Recognition of a Fic family protein by a nanobody

The site on this Fic family protein from Gammaproteobacteria posed a mixed chemical problem. Much of it lay in loops, where nonpolar side chains sat among lysines and exposed backbone, so a binder had to cover greasy patches without leaving their polar neighbours unpaired. All structures and binding effects described here were computed rather than measured.

Target sequence: MCLKITKTNKGNFLSDHNGCSIIESQETLKQATPEANNYESAVLSYCMTPKNREQIQQHLGLKNREYFIKNILKPLIDASKLALTIPDKPTSPKQKFITVQTGQ

Starting nanobody (VHH) sequence: QVQLQESGGGLVQAGGSLRLSCAASGSISSFGWMGWYRQAPGKQRELVAVIIDESRYYADSVKGRFTISRDNAKNTVYLQMDSLRPEDTAVYYCNADDEDDGDEEYWGQGTQVTVSS

The two are predicted to dock like this:
């Protein structure tokens, strides 16, 4: 399984968060996979105890909230790698996130 | 000066039950969340359960067998462990987050749970 976050150099952003692909030739210079792995790994390690959105974002040093939610937080939740501690109230101001421990 | 003290660990046969308690003492107004983690020899510490207000989260390996609960008047969190299995053998740690700013997390020293077949 892989999670794709595609980002071009010089600040362009791509919104493709579905599917799994590896671009080998010229496009390897445009792959953001190492950056996505760094962010994902950091979030999953940090959230071994419950953290709110602001704590996670600050831990990564990211200032843009919309970028963080759309490209990092929500994909991890959608992939079931992070879980909501208050799933019946998704927008709760007390919501925290915790790393899912898989059986495998 | 906040201290967490676990109790209720021990030796139990598979299929049995234990109830762990974790009491907080010291100068703290309230906890944001309280939880239980465990560590078996040679393994990484792993989540067991966490409680935030009235919401409860459990690791998949313990769902349906373990129940976390909290007594806010006593600043105490409990872990009721039923249908125990040998793989539940571990040191169980209580932890909690201070609701105030400062990113303070407190950990107890742990209590041993041993499940024999």

Numbering runs sequentially along each chain and follows no antibody scheme. At the start, the binder's Trp33 in CDR1 lay against target Thr49, Pro50 and Lys96. CDR2 covered target residues that included Thr85, Ile86, Lys94 and Ile98, while CDR3 reached target Thr49, Lys51 and Gln55. The binder's framework contributed Tyr37, Leu47 and Trp107.

Mutant 1. In this model, Val50Met, Ile52Met and Tyr57Trp together appeared to leave the binder far worse at binding. The original CDR2 side chains had rested, respectively, on target Pro50, on Thr85 and Lys96, and on Ala83 and Ile98. The mutant could not be placed reliably. Longer or bulkier groups may have crowded this surface, but no single substitution could be blamed.

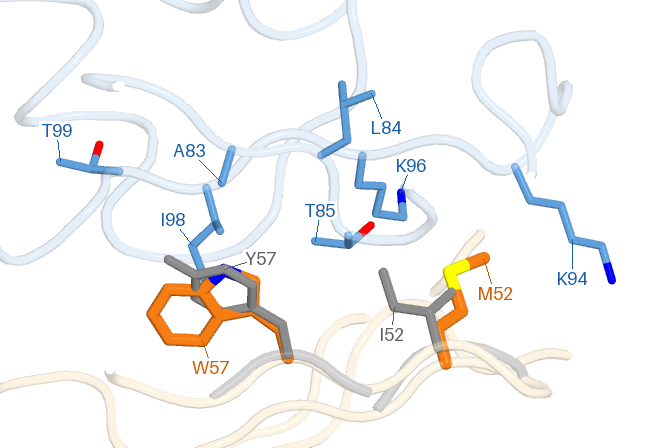
Tyr57Trp and Ile52Met near target Ala83, Thr85, Lys96 and Ile98, with old side chains gray, new ones orange and target residues blue. Here and below, any dashes link polar atoms that lie close in one sampled model; the text follows the consensus of the predictions, so the two can differ.

Mutant 2. In silico, the affinity of the Val50Trp, Ser55Arg and Glu105Gln mutant declined relative to the starting design. Binder Val50 and Ser55 had touched target Pro50 and Ile86, while binder Glu105 had hydrogen-bonded to target Thr49 and formed a salt bridge with target Lys51. No dependable binding geometry emerged, leaving added bulk and altered charge as possible causes.

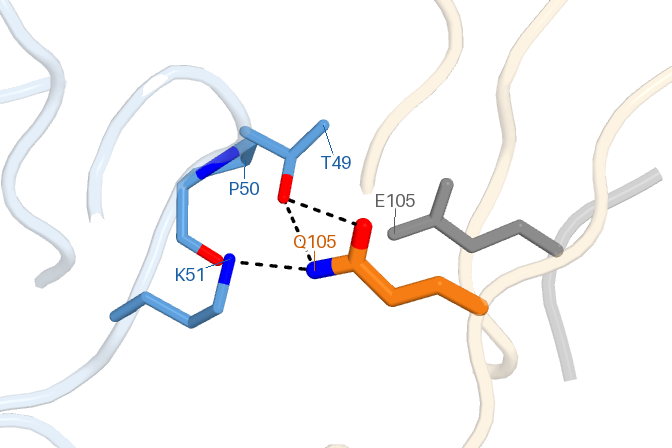
Glu105Gln beside target Thr49, Pro50 and Lys51.

Mutant 3. When Asp53Met was introduced, the prediction was much looser binding. This CDR2 aspartate had lain against target Lys94 and formed a salt bridge with it. Methionine offered no charge to pair with the lysine, and the mutant's position became uncertain, suggesting that the ion pair helped to locate the loop.

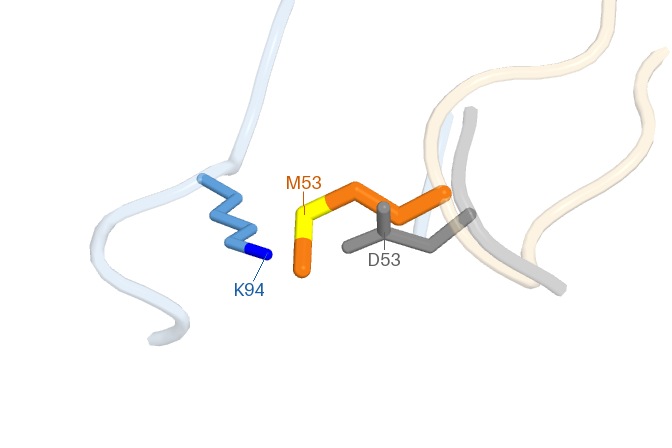
Asp53Met beside target Lys94.

Mutant 4. Val50Tyr with Ser55Gly appeared to make the modelled nanobody a worse binder. The two CDR2 positions had met target Pro50 and Ile86, and no trustworthy arrangement replaced those contacts. A ring may have been too large for the valine's place, or glycine may have made the loop too flexible.

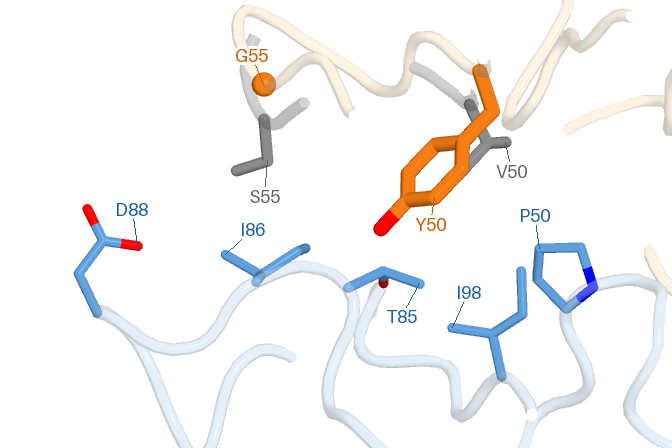
Val50Tyr and Ser55Gly near target Pro50, Thr85, Ile86 and Ile98.

Mutant 5. The computed affinity of the Trp33Leu mutant fell far below that of the starting design. The CDR1 indole had spanned target Thr49, Pro50 and Lys96, whereas the leucine mutant found no well-defined seat. Aromatic faces pair well with proline rings and lysine chains, and a smaller, branched group probably could not supply that surface.

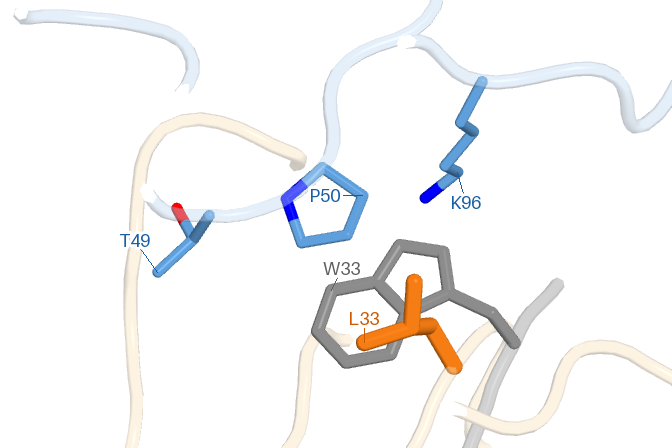
Trp33Leu with target Thr49, Pro50 and Lys96.

Mutant 6. Introducing Asp53Lys led to looser predicted binding. A positive charge replaced the binder's salt-bridge partner for target Lys94, and the complex could not be modelled with confidence. Loss of the ion pair was a plausible cause. Charge did not explain everything, however, because the penalty was smaller than with neutral methionine.

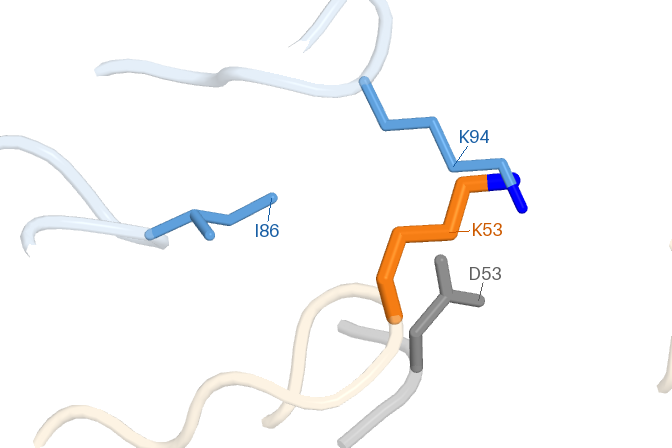
Asp53Lys near target Ile86 and Lys94.

Mutant 7. In this model, Ser55Asp appeared to leave the binder no better or worse at binding. Aspartate lay against target Ile86 as serine had, so this CDR2 position seemed to tolerate a charge without profiting from it. The substitution was not kept.

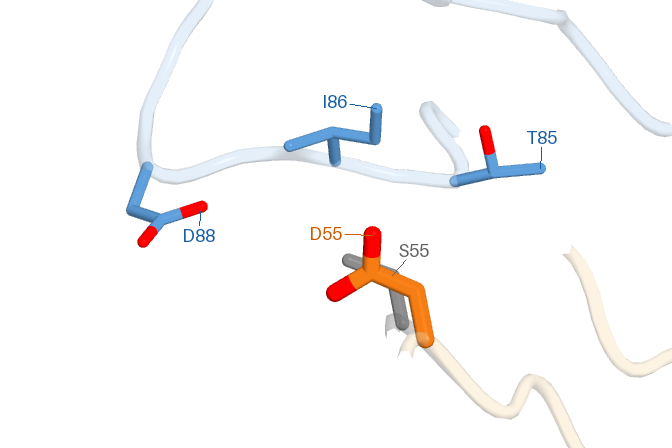
Ser55Asp near target Thr85, Ile86 and Asp88.

Mutant 8. In silico, the affinity of the Ser55Val and Tyr57Met mutant was on par with the starting design. Binder Val55 left target Ile86 and only grazed Thr85, while binder Met57 kept target Ile98 and exchanged Ala83 for Thr85. Binder Asp53 also lost its packing against target Lys94. The rearranged contacts appeared roughly equivalent, and neither substitution was retained.

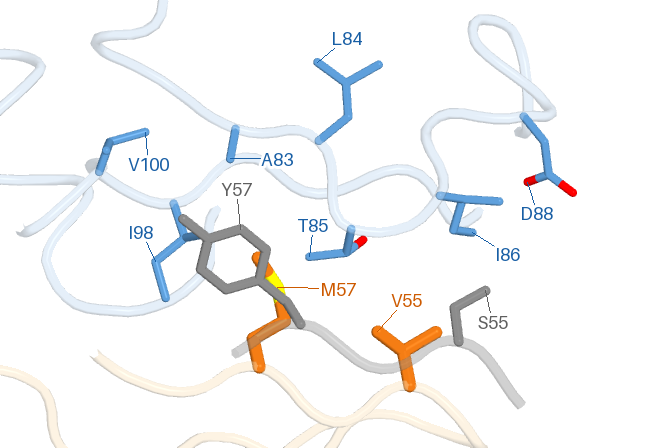
Tyr57Met and Ser55Val near target Ala83, Thr85, Ile86 and Ile98.

Mutant 9. With Asp53Ile in place, much looser binding was predicted. The binder again lacked the carboxylate that had paired with target Lys94, and it had no reliable placement. A branched hydrocarbon seemed no better a replacement than flexible methionine. The starting sequence remained the best design so far.

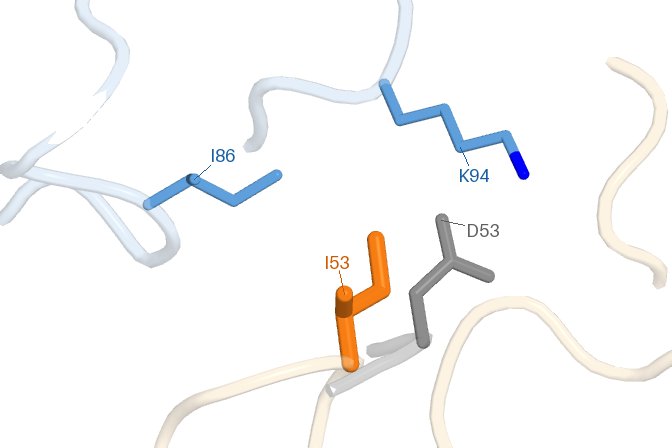
Asp53Ile near target Ile86 and Lys94.

Mutant 10. Glu104Tyr appeared to make the modelled nanobody far better at binding. Neither side chain at this CDR3 position held a steady contact with the target. The binder shifted, however, and gained hydrogen bonds from its Gly102 backbone to target Gln55 and from its Asp103 to target Tyr46. The benefit may have been indirect, with the loss of a charge letting a very acidic loop settle differently. Glu104Tyr was carried forward.

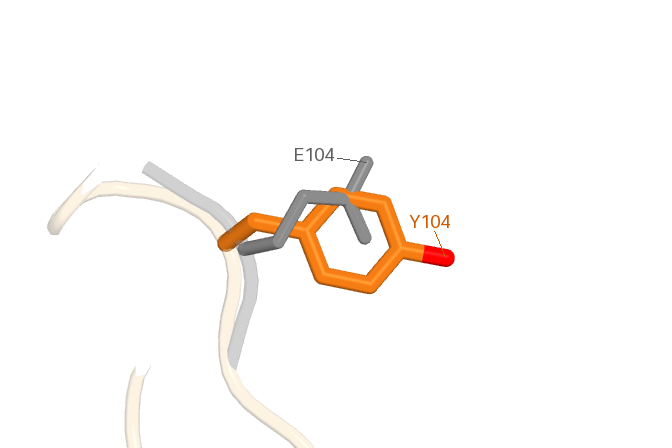
Glu104Tyr, with no target residue close enough to be drawn.

Mutant 11. The computed affinity of the Asp53Trp and Asp103Gln mutant declined steeply relative to the best design so far. Binder Asp53 had paired with target Lys94, and binder Asp103 had hydrogen-bonded to target Tyr46 and Gln55. No credible complex was found without them. The result fitted the earlier losses at position 53, although the two effects were not separated.

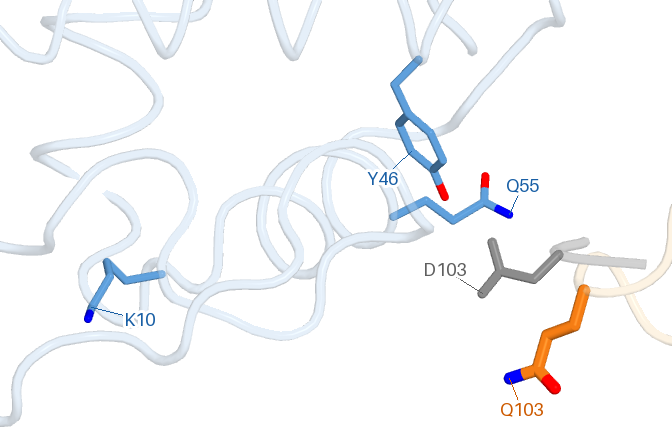
Asp103Gln near target Lys10, Tyr46 and Gln55.

Mutant 12. When Ile52Val and Glu105Leu were introduced, the prediction was tighter binding. In CDR2, the smaller valine kept target Thr85 and Lys96 and added Ile86, while binder Val50 gained target Ile98. In CDR3, leucine gave up the glutamate's links to target Thr49 and Lys51, lay against target Thr6, and made backbone-to-backbone hydrogen bonds with target Lys7 and Asn9. These gains apparently outweighed the lost salt bridge. Both substitutions were kept, their separate shares unknown.

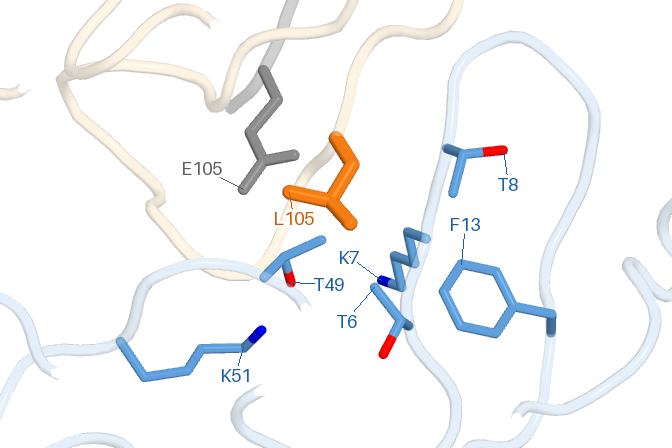
Glu105Leu among target Thr6, Lys7, Thr49 and Lys51.

Mutant 13. In this model, Asp53Leu with Tyr104Arg appeared to leave the binder far worse at binding. Leucine touched target Ile86 instead of pairing with Lys94. Binder Tyr104, which by now rested on target Thr8 and Asn9, gave way to an arginine with no lasting contact. The binder moved, and its Val52 lost target Lys96. Either substitution could have caused the decline.

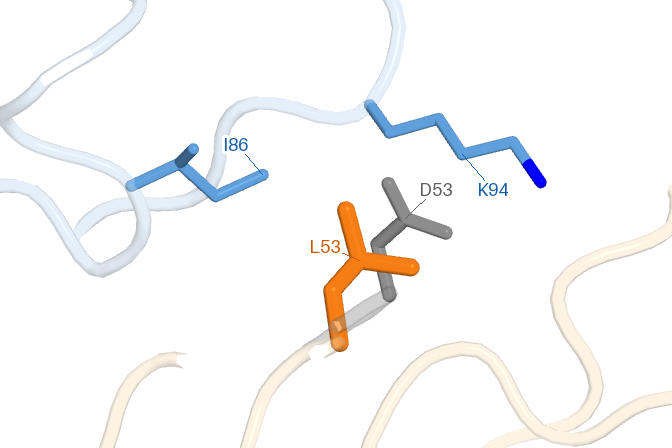
Asp53Leu near target Ile86 and Lys94.

Mutant 14. In silico, the affinity of the Val52Ile and Tyr104Val mutant dropped far below that of the best design so far. Binder position 52 lost target Ile86, and position 104 lost target Thr8 and Asn9. As the binder shifted, its Trp33 lost a hydrogen bond to the target Pro50 backbone, and its Asp97 a salt bridge to target Lys96. Isoleucine had been accommodated earlier, which cast suspicion on removal of the tyrosine without isolating it.

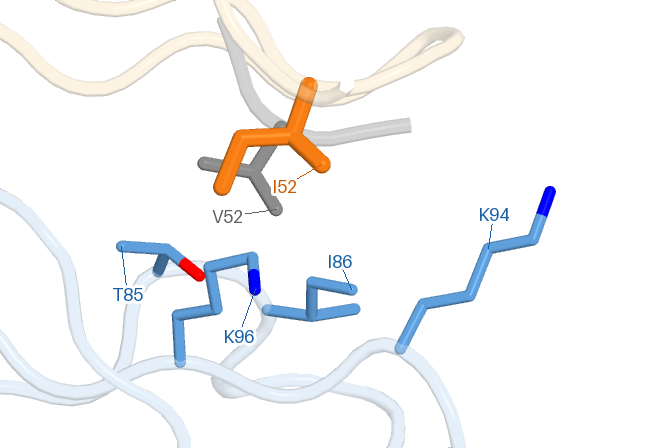
Val52Ile with target Thr85, Ile86, Lys94 and Lys96.

Mutant 15. Introducing Tyr106Arg gave much looser predicted binding. The CDR3 tyrosine had leaned on target Asn9, whereas arginine found no steady partner. The repositioned binder gained a salt bridge from its Glu99 to target Lys96, but its Val50 left target Ile98 and its Gly102 lost the hydrogen bond to target Gln55. The new ion pair apparently could not repay the wider disturbance.

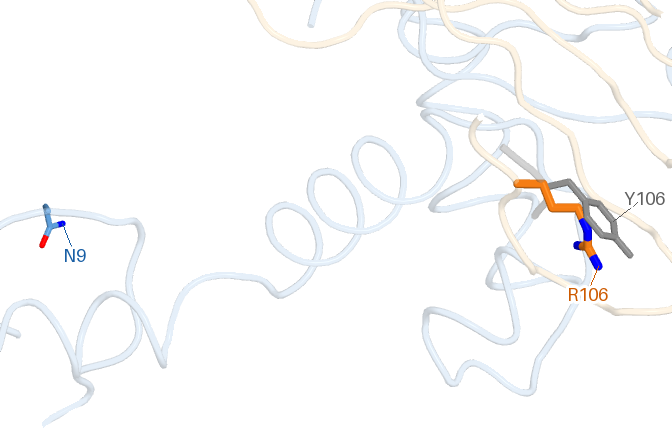
Tyr106Arg beside target Asn9.

Mutant 16. Val52Ile, Asp103Asn and Tyr104Val together appeared to make the modelled nanobody a far worse binder. Binder Asn103 kept the hydrogen bond to target Gln55, but lost one to target Tyr46 and a salt bridge to target Lys4. As in mutant 14, the binder shifted and gave up packing on target Ile86, Thr8 and Asn9, along with its Asp97 salt bridge. That mutant had already suffered heavily, so the cost of asparagine itself remained unclear.

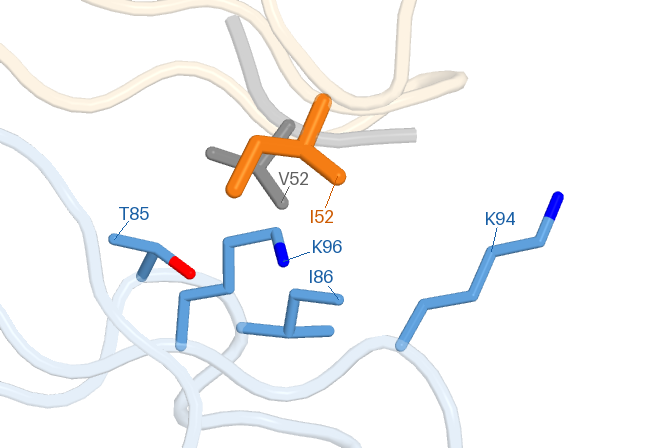
Val52Ile near target Thr85, Ile86, Lys94 and Lys96.

Mutant 17. The computed affinity of the Trp33Tyr, Gly102Pro and Tyr106Leu mutant improved over the best design so far. Binder Tyr33 still covered target Pro50 and Lys96, though it lost target Thr49 and the hydrogen bond to Pro50. Binder Pro102 kept the backbone hydrogen bond to target Gln55 and now also packed against it. Binder Leu106 made no steady contact, and binder Val50 lost target Ile98. Proline may have offset these losses by adding surface and stiffening CDR3, but it was not tested alone. All three substitutions were carried forward.

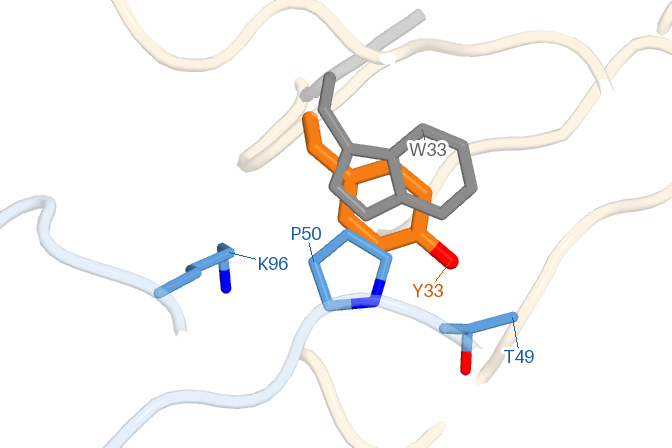
Trp33Tyr with target Thr49, Pro50 and Lys96.

Mutant 18. When Tyr33Val, Glu99Asn and Leu106Val were introduced, the prediction was much looser binding. Binder Tyr33 had covered target Pro50 and Lys96, whereas binder Glu99 had only brushed target Lys94 and binder Leu106 had lacked a steady partner. The mutant had no convincing placement. Loss of the ring was the likeliest cause, by analogy with Trp33Leu, although the other substitutions may have contributed.

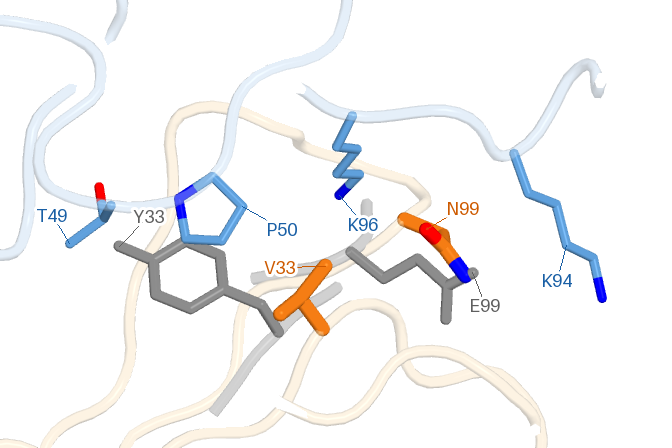
Tyr33Val and Glu99Asn near target Thr49, Pro50, Lys94 and Lys96.

The best design overall was mutant 17, which was predicted to bind far better than the starting nanobody. It carried Trp33Tyr, Ile52Val, Gly102Pro, Glu104Tyr, Glu105Leu and Tyr106Leu.

Final sequence: QVQLQESGGGLVQAGGSLRLSCAASGSISSFGYMGWYRQAPGKQRELVAVIVDESRYYADSVKGRFTISRDNAKNTVYLQMDSLRPEDTAVYYCNADDEDDPDYLLWGQGTQVTVSS

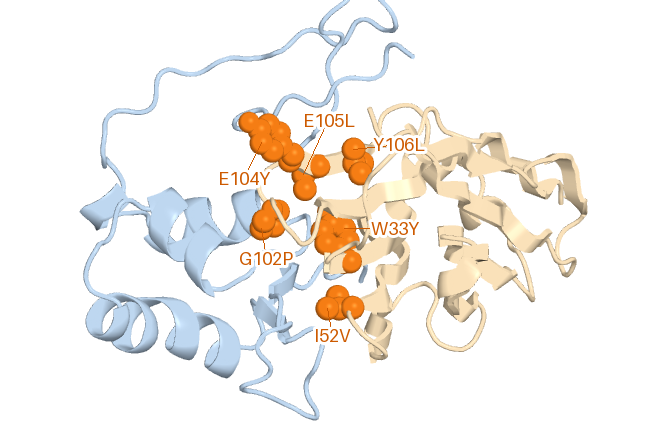
The whole final complex, with the target pale blue, the binder pale orange and side chains that differ from the start as orange spheres.

The predictions favored a binder with an aromatic ring at position 33, over target Pro50 and Lys96, and an aspartate at position 53, paired with target Lys94. Compact valines at binder positions 50 and 52 suited the surface formed by target Pro50, Thr85 and Ile86, while binder positions 55 and 57 tolerated some variation. Several unvaried binder residues also carried the final interface: Tyr37 on target Met48 and Thr49, Leu47 on target Ile98 and Gln101, Trp107 on target Thr49, and Asp97 in a salt bridge with target Lys96.

In CDR3, the predictions favored tyrosine at position 104 and, as parts of combined changes, proline at 102 and leucine at 105. Binder Pro102 and Asp103 held target Gln55. Binder positions 104 to 106 were not among the final contacts, so their role may have lain in shaping the loop. The predictions argued against replacing binder Asp53, putting an aliphatic residue at 33 or placing arginine at 106. Less directly, since the evidence came from combined substitutions, they also disfavored enlarging binder Val50 or removing binder Tyr104.